# Shaping a nanobody against toxin RelE

The target is toxin RelE: MDYKIKFLKNVTEKDLPSLPIKIESRVNKAIQERLTVDPVNLGEPLYHSFKGFRRLRVGDYRIMYCADTTKHEVTIVTIGHRDTIYEKALKVLKNHVFQ

The starting nanobody, numbered sequentially along its chain, is: QVQLQESGGGLVQPGGSLRLSCAASGFNLGSSFMYWVRQAPEKGLEWVSTILGSGISTYYKDSVKGRFTVSRDNAKNTLYLQMNSLKPEDAAQYYCAKDSPDIVVINGIDEDKIYRGQGTQVTVSS

Co-folded model of the target and the binder:
């Protein structure tokens, strides 16, 4: 069954609008075709400060997310360039509670 | 005050087309995720389509893909749903909706956390 895809508000308000148009298109395609189907096997797990989160690569950009296999939900935490994504993610996680 | 007003519904024959409009006020349409949802008699609210603020990314329920197109006009602060090849199963009260929570669902809705208008009726006579 397809996963429900949730965006944190910073993704919709900041991350997506800041992407080059070609990258936004590829990101949306990757989410629709891969994260709705198999978010556990098609993304890479993260460790240490980001244990429990995963990433999907789209060129030089990354989609950071977590998957709840019981609820069949994927939450997109942030999207950004590989050079800045982890700094952005730390700020988002400090300000957001995943319960 | 957020207000949404749907229009453009009516009676069509199977295979026909309608274009729904949703006039938005009290917020900037282009900065919001917007949805089309529908409700048939004695059924729950059903998600139909989502459009992101940029207008580039759109999502559709499988049963309407290729037949329905969501779009928007930021200058008029108006959302549209072009419905082609209408089927009897598409008959419903159609609503545009705005998500209000910190988390936005892109391929479905959370009925408890959306603002919607009064709706517009689409009837498909067989």
């Amino acid at each position: 069954m397809d996963y429900k895809i949730k965006f944190l508000k910073n993704v919709t308000e900041k991350d997506l609008p800041s992407l080059p148009i070609k990258i936004e298109s590829r990101v949306n395609k990757a989410i629709q075709e891969r994260l709705t189907v198999d978010p556990v096997n098609l993304g890479e797990p993260l460790y240490h400060s980001f244990k429990g989160f995963r990433r999907l690569r789209v060129g030089d950009y990354r989609i950071m997310y977590c998957a709840d296999t019981t609820k069949h939900e994927v939450t997109i935490v942030t999207i950004g360039h590989r050079d800045t994504i982890y700094e952005k993610a730390l700020k988002v996680l400090k300000n957001h509670v995943f319960q | 005050q957020v207000q949404l007003q749907e229009s453009g519904g009516g009676l069509v024959q199977p295979g026909g087309s309608l274009r729904l409009s949703c006039a938005a006020s009290g917020f900037n349409l282009g900065s919001s995720f917007m949805y089309w949802v529908r409700q048939a008699p004695e059924k729950g609210l059903e998600w139909v389509s989502t459009i992101l603020g940029s207008g580039i990314s759109t999502y559709y329920k499988d049963s309407v893909k290729g037949r329905f197109t969501v779009s928007r006009d930021n200058a008029k602060n108006t959302l549209y749903l072009q419905m082609n090849s209408l089927k009897p199963e598409d008959a419903a009260q159609y609503y545009c909706a705005k998500d209000s929570p910190d988390i936005v669902v892109i391929n479905g809705i959370d009925e408890d956390k959306i603002y919607r208008g009064q709706g517009t009726q689409v009837t498909v006579s067989s």

All structures and outcomes here are computed predictions, and none has been tested by experiment.

## The CDR2 and CDR3 loops

What does S54Y + I109S, one mutation in each loop, do to the starting nanobody? The pair is expected to reduce affinity. Neither version settles into a reliable position on RelE, so contacts cannot explain the difference. The starting design remains the parent, the best design so far and the basis for the next.

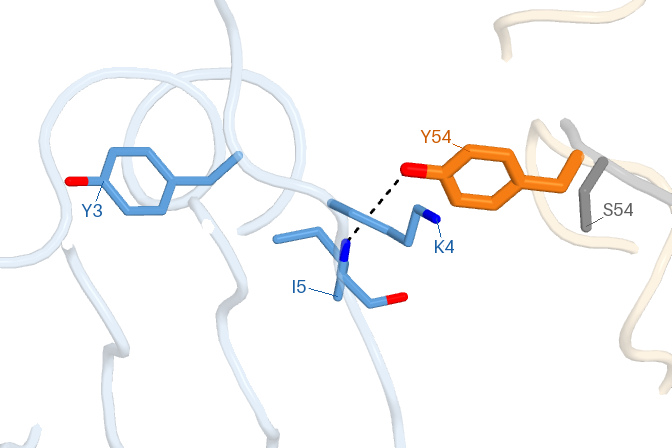
S54Y near target Y3, K4 and I5, with the old binder laid onto the new pose, the old side chain gray, the new one orange and target residues blue. In every panel, a dashed line is a polar contact in that particular model; a bond that most other predictions lack is treated as absent in the text.

What about L52F in CDR2? This mutation is expected to enhance affinity and is carried forward. The nanobody now has a credible placement, with its F52 resting against target L16. The larger aromatic side chain may cover this nonpolar spot better than leucine can.

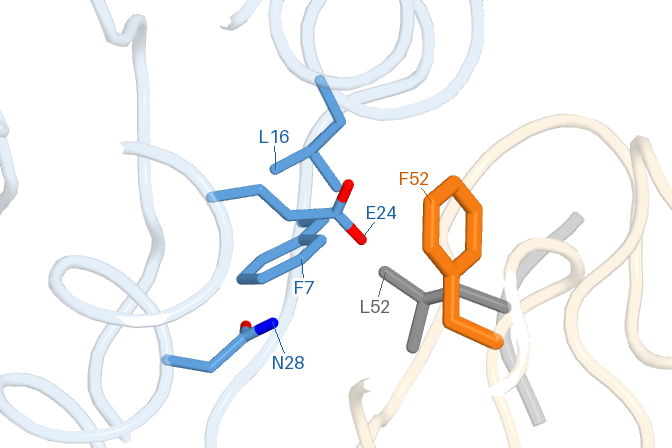
L52F beside target F7, L16, E24 and N28.

How does S54R fare, two residues along? It is expected to enhance affinity, and it joins the parent. Serine only grazes target E24, whereas arginine forms a salt bridge with it, hydrogen bonds to the target backbone at L16, P17 and L19, and lies against P17 and I21. These gains seem to outweigh the lost contact between binder F52 and target L16.

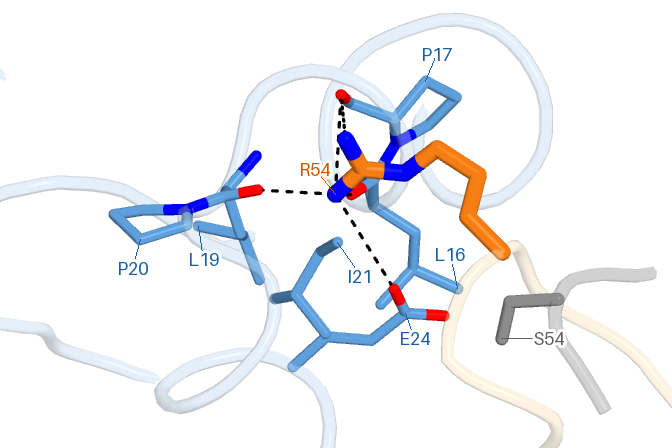
S54R with target L16, P17, L19, P20, I21 and E24.

What happens with G53P, between those two positions? Proline is expected to enhance affinity greatly and is kept. Glycine barely reaches target E24, and proline makes no lasting contact itself. Around it, however, binder F33 and F52 gain contact with target L16, and binder I56 with target I21, while binder R54 lets go of target P17. Proline restricts the backbone, so it may hold CDR2 in a shape that presents its neighbors well.

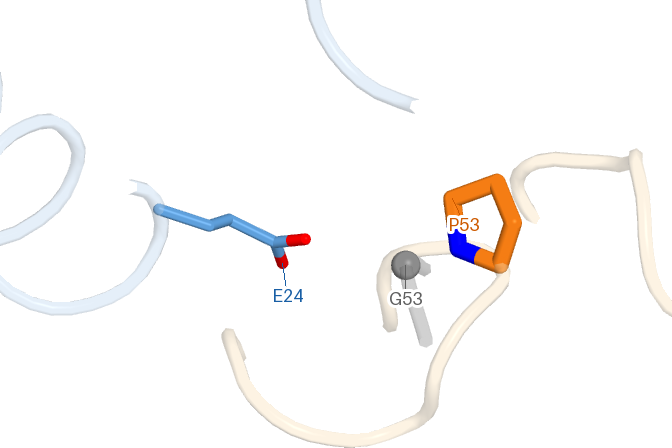
G53P near target E24.

And D99P, in CDR3? It too is expected to enhance affinity and enters the parent. Neither residue keeps in touch with RelE, so the contacts offer no explanation. A stiffer loop or the removal of a charge could be responsible.

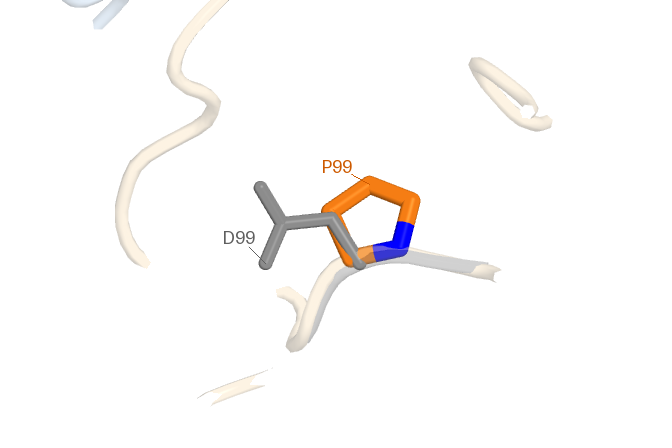
D99P, with no target residue close enough to draw.

Back in CDR2, what does R54I do? It is expected to reduce affinity sharply, so arginine stays. Isoleucine only brushes target I21 and E24, and cannot replace the salt bridge or the hydrogen bonds to the target backbone. Binder I56 also leaves target I21, and binder S57 loses its hydrogen bond to target E24.

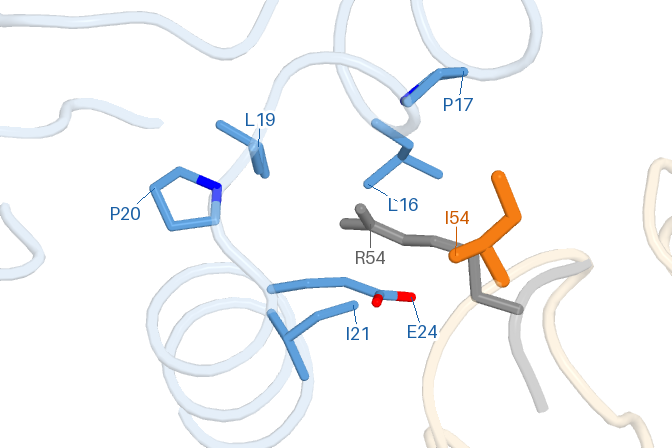
R54I with target L16, P17, L19, P20, I21 and E24.

What if R54G removes the side chain altogether? This is also expected to reduce affinity greatly and is dropped. Glycine has no stable contact, binder F52 parts from target L16, and binder S57 again loses target E24. Since both a bulky and a minimal residue fare badly, the likely problem is the missing polar group.

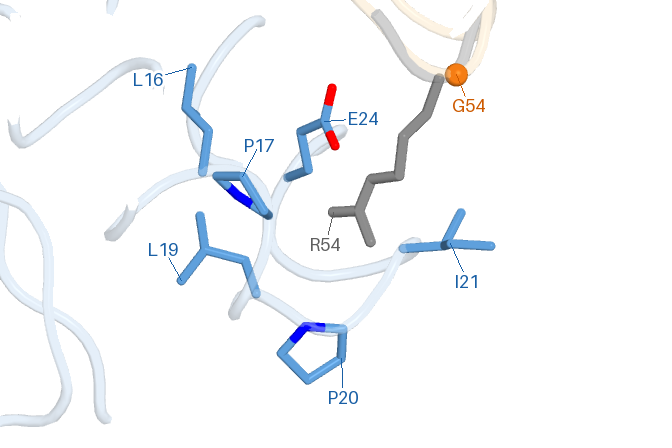
R54G with target L16, P17, L19, P20, I21 and E24.

## Along the target's strand and helices

How does I103F + I106Q work out where CDR3 pairs with a RelE strand? The design is expected to reduce affinity and is set aside. Binder I103 lies against target K6 and L8, contacts that phenylalanine loses. Binder Q106 keeps isoleucine's backbone bond to target I5 and its packing with I5 and F7, adding a hydrogen bond to target Q32. CDR2 gains contacts with target S25 and N28, but binder F33 leaves target F7 and L16, and binder F52 also leaves L16. Lost nonpolar packing may be the cost, though neither mutation can be blamed alone.

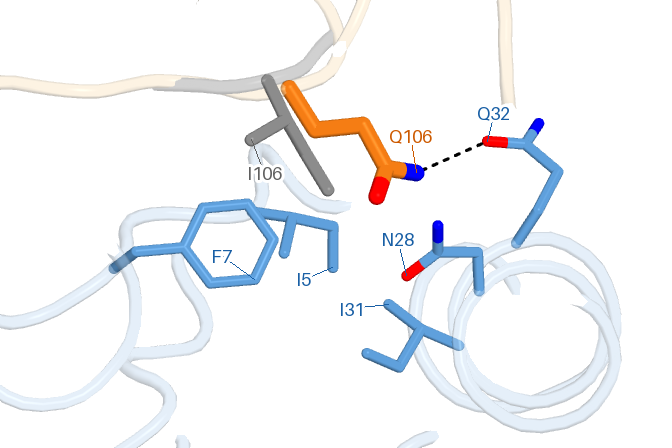
I106Q among target I5, F7, N28, I31 and Q32.

Does I56Q in CDR2 make a difference? Predicted affinity is about the same, and the parent keeps isoleucine. Glutamine still leans on target I21 but no longer on E24. Binder F52 shifts from target L16 to E24, and binder S57 loses its bond to E24. Contact with target I21 apparently does not require a fully nonpolar side chain.

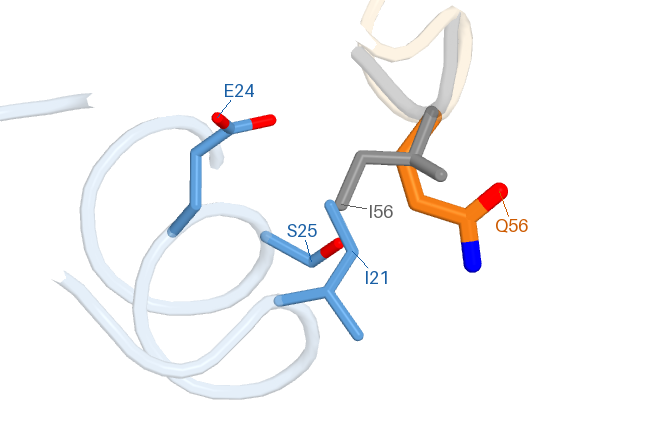
I56Q beside target I21, E24 and S25.

What does V104M bring to CDR3? It is expected to leave affinity about where it is, and valine stays. Both residues pair with the backbone of target F7 and touch target T12. Backbone hydrogen bonds can survive a side-chain swap, which may explain the tolerance.

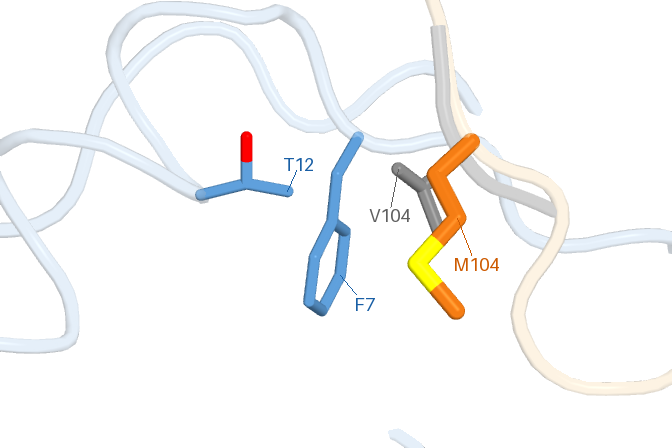
V104M beside target F7 and T12.

What comes of R54S, which restores the starting residue? Little change in affinity is expected, and arginine is retained. Serine gives up the bonds to the target backbone, but replaces the salt bridge with a hydrogen bond to target E24, which it only grazed before the prolines arrived. Perhaps the loop now places a short polar group well enough. The value of a residue can depend on its surroundings.

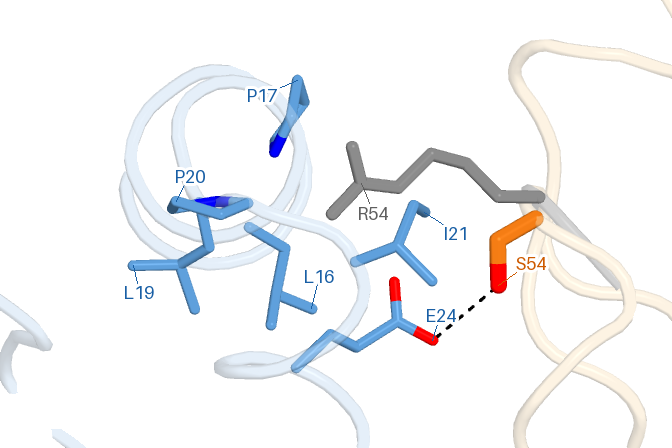
R54S with target L16, P17, L19, P20, I21 and E24.

How does R54K + T58F compare, with both mutations in CDR2? Predicted affinity is roughly level with the parent, which stands. Lysine keeps the salt bridge to target E24 and bonds to the target backbone at P17 and L19, in place of L16 and L19. Binder position 58 only skims target N28 and Q32 with either side chain.

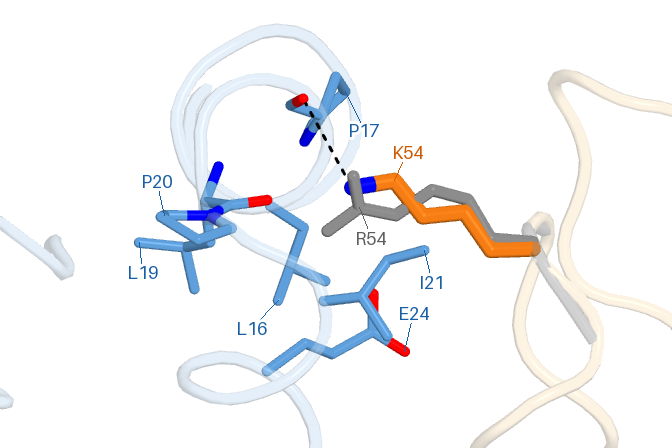
R54K with target L16, P17, L19, P20, I21 and E24.

What if Y59F takes a hydroxyl off CDR2? Affinity is expected to hold about steady, and tyrosine stays. The hydrogen bond to target N28 disappears, but the ring still sits against target N28 and Q32, and the backbone of binder N107 gains a bond to target K4. The ring seems to matter more than its hydroxyl.

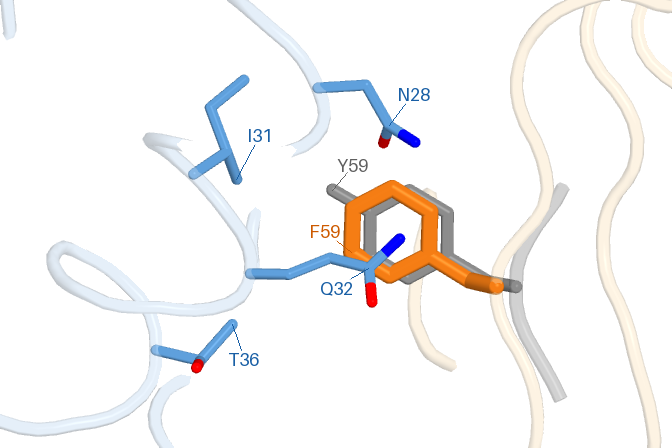
Y59F near target N28, I31, Q32 and T36.

What does V105R do in the paired stretch of CDR3? It is expected to reduce affinity and is not kept. Valine nestles against target K4 and K6. Arginine still touches K6 and reaches target E73 for a salt bridge, but brings its positive charge close to that of K6. Binder D102 also loses its backbone bond to target K9, suggesting that repulsion and disturbed pairing outweigh the new bridge.

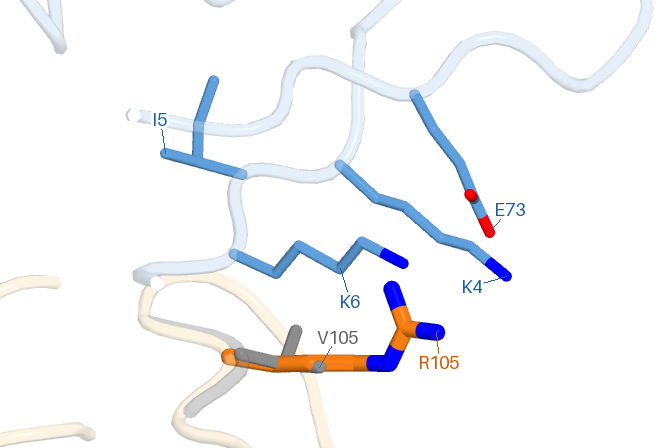
V105R with target K4, I5, K6 and E73.

And N107H, further along that stretch? Histidine is expected to reduce affinity, so the parent is unchanged. Like asparagine, it bonds to the target backbone at Y3 and I5 and touches I5, but it trades packing on target K4 for D2 and T36. Other contacts appear elsewhere, yet the backbone bond from binder D102 to target K9 is again lost. The larger ring may strain the pairing.

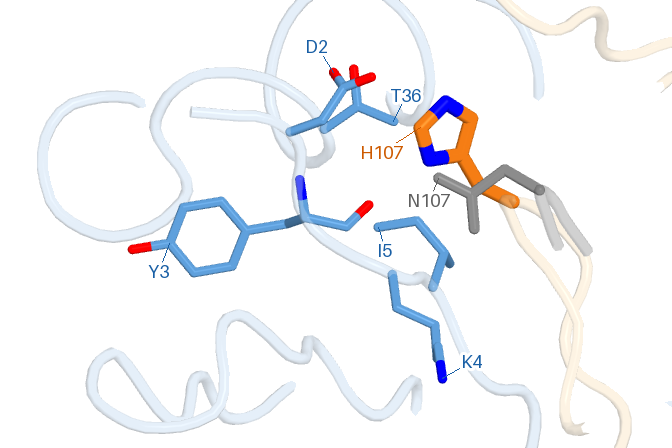
N107H among target D2, Y3, K4, I5 and T36.

## The nonpolar patch and the ends of the strand

What follows from F33A + P101G, in CDR1 and CDR3? Together they are expected to enhance affinity, and the design becomes the parent. Alanine gives up the ring's contacts with target F7, T12 and L16, while binder F52 and P53 gain contact with T12. Glycine makes a backbone hydrogen bond to target K9, which proline hardly touched. Binder R54 regains its bond to target P17, though binder N107 loses contacts with target K4 and I5. Smaller residues may let the loops settle differently, but their separate contributions are unknown.

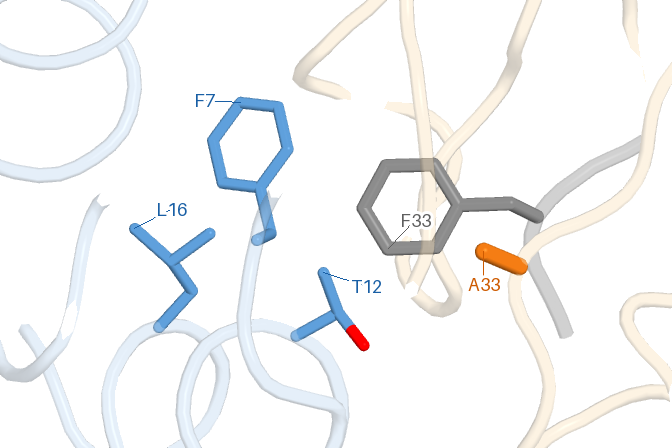
F33A beside target F7, T12 and L16.

Does removing a CDR3 charge with D102N matter? Predicted affinity is essentially unchanged, and aspartate stays. Both residues bond to target K9 backbone to backbone, an interaction that needs no side-chain charge.

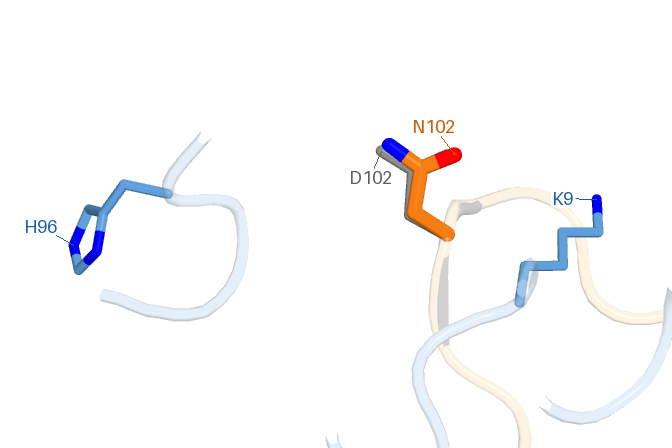
D102N near target K9 and H96.

What happens when F52N makes this CDR2 position polar? It is expected to reduce affinity greatly and is discarded. The parent's ring covers target F7, T12 and L16, whereas asparagine offers only a hydrogen bond to target E24. Binder N107 recovers its strand contacts, but binder D110 loses a salt bridge with target K4. With binder F33 already gone, the nonpolar patch is probably left poorly covered.

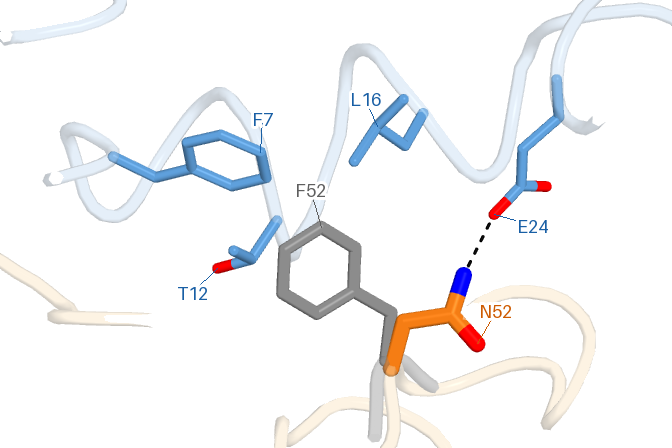
F52N with target F7, T12, L16 and E24.

How does a nonpolar swap, N107L, fare in CDR3? Leucine is expected to reduce affinity, so asparagine stays. It rests against target T36 but loses the hydrogen bond to the backbone of target Y3, and the backbone of binder T58 loses its bond to target Q32. The new packing apparently does not repay those losses.

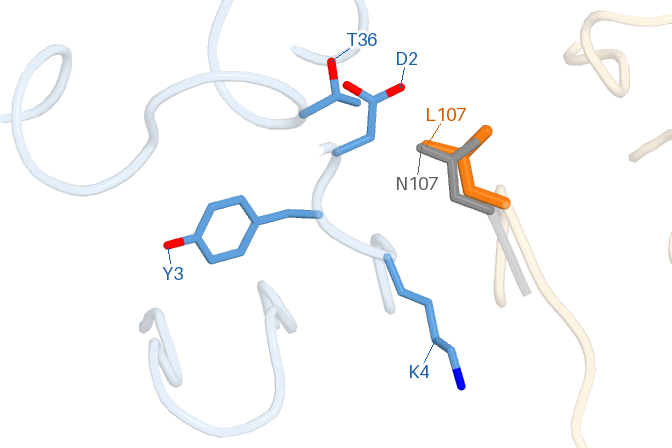
N107L near target D2, Y3, K4 and T36.

## What RelE wants from a binder

The best design carries F33A + L52F + G53P + S54R + D99P + P101G. It has a confidently modelled interface, and its mutations together are expected to enhance affinity greatly over the start.

Its sequence is: QVQLQESGGGLVQPGGSLRLSCAASGFNLGSSAMYWVRQAPEKGLEWVSTIFPRGISTYYKDSVKGRFTVSRDNAKNTLYLQMNSLKPEDAAQYYCAKPSGDIVVINGIDEDKIYRGQGTQVTVSS

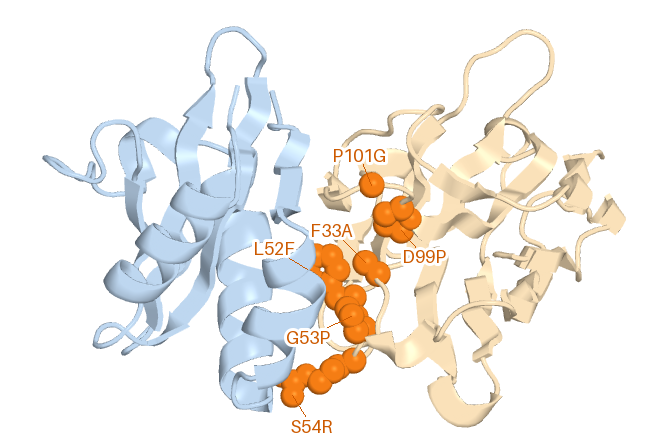
The final complex, with RelE pale blue, the nanobody pale orange and side chains that differ from the start as orange spheres.

In the binder's CDR2, the predictions favor an aromatic ring at 52 over target F7, T12 and L16, proline at 53, and a hydrogen-bond donor at 54 facing target E24. Arginine, lysine and serine all serve there once the prolines are present. Position 56 accepts isoleucine or glutamine against target I21, and 59 accepts tyrosine or phenylalanine against target N28 and Q32.

In CDR3, they favor backbone pairing of binder 102, 104 and 106 with target K9, F7 and I5. Alongside it, they prefer the branched nonpolar I103 and V105, and a small polar N107 that reaches the backbone of target Y3. Binder P99 is favored without a direct contact, as is the combination of A33 and G101.

The predictions argue against trading the binder's ring at 52 for a small polar residue, putting isoleucine or glycine at 54, placing a positive charge at 105 beside target K6, or enlarging binder position 107. A new contact is often poor compensation when it costs backbone pairing or uncovers the nonpolar patch.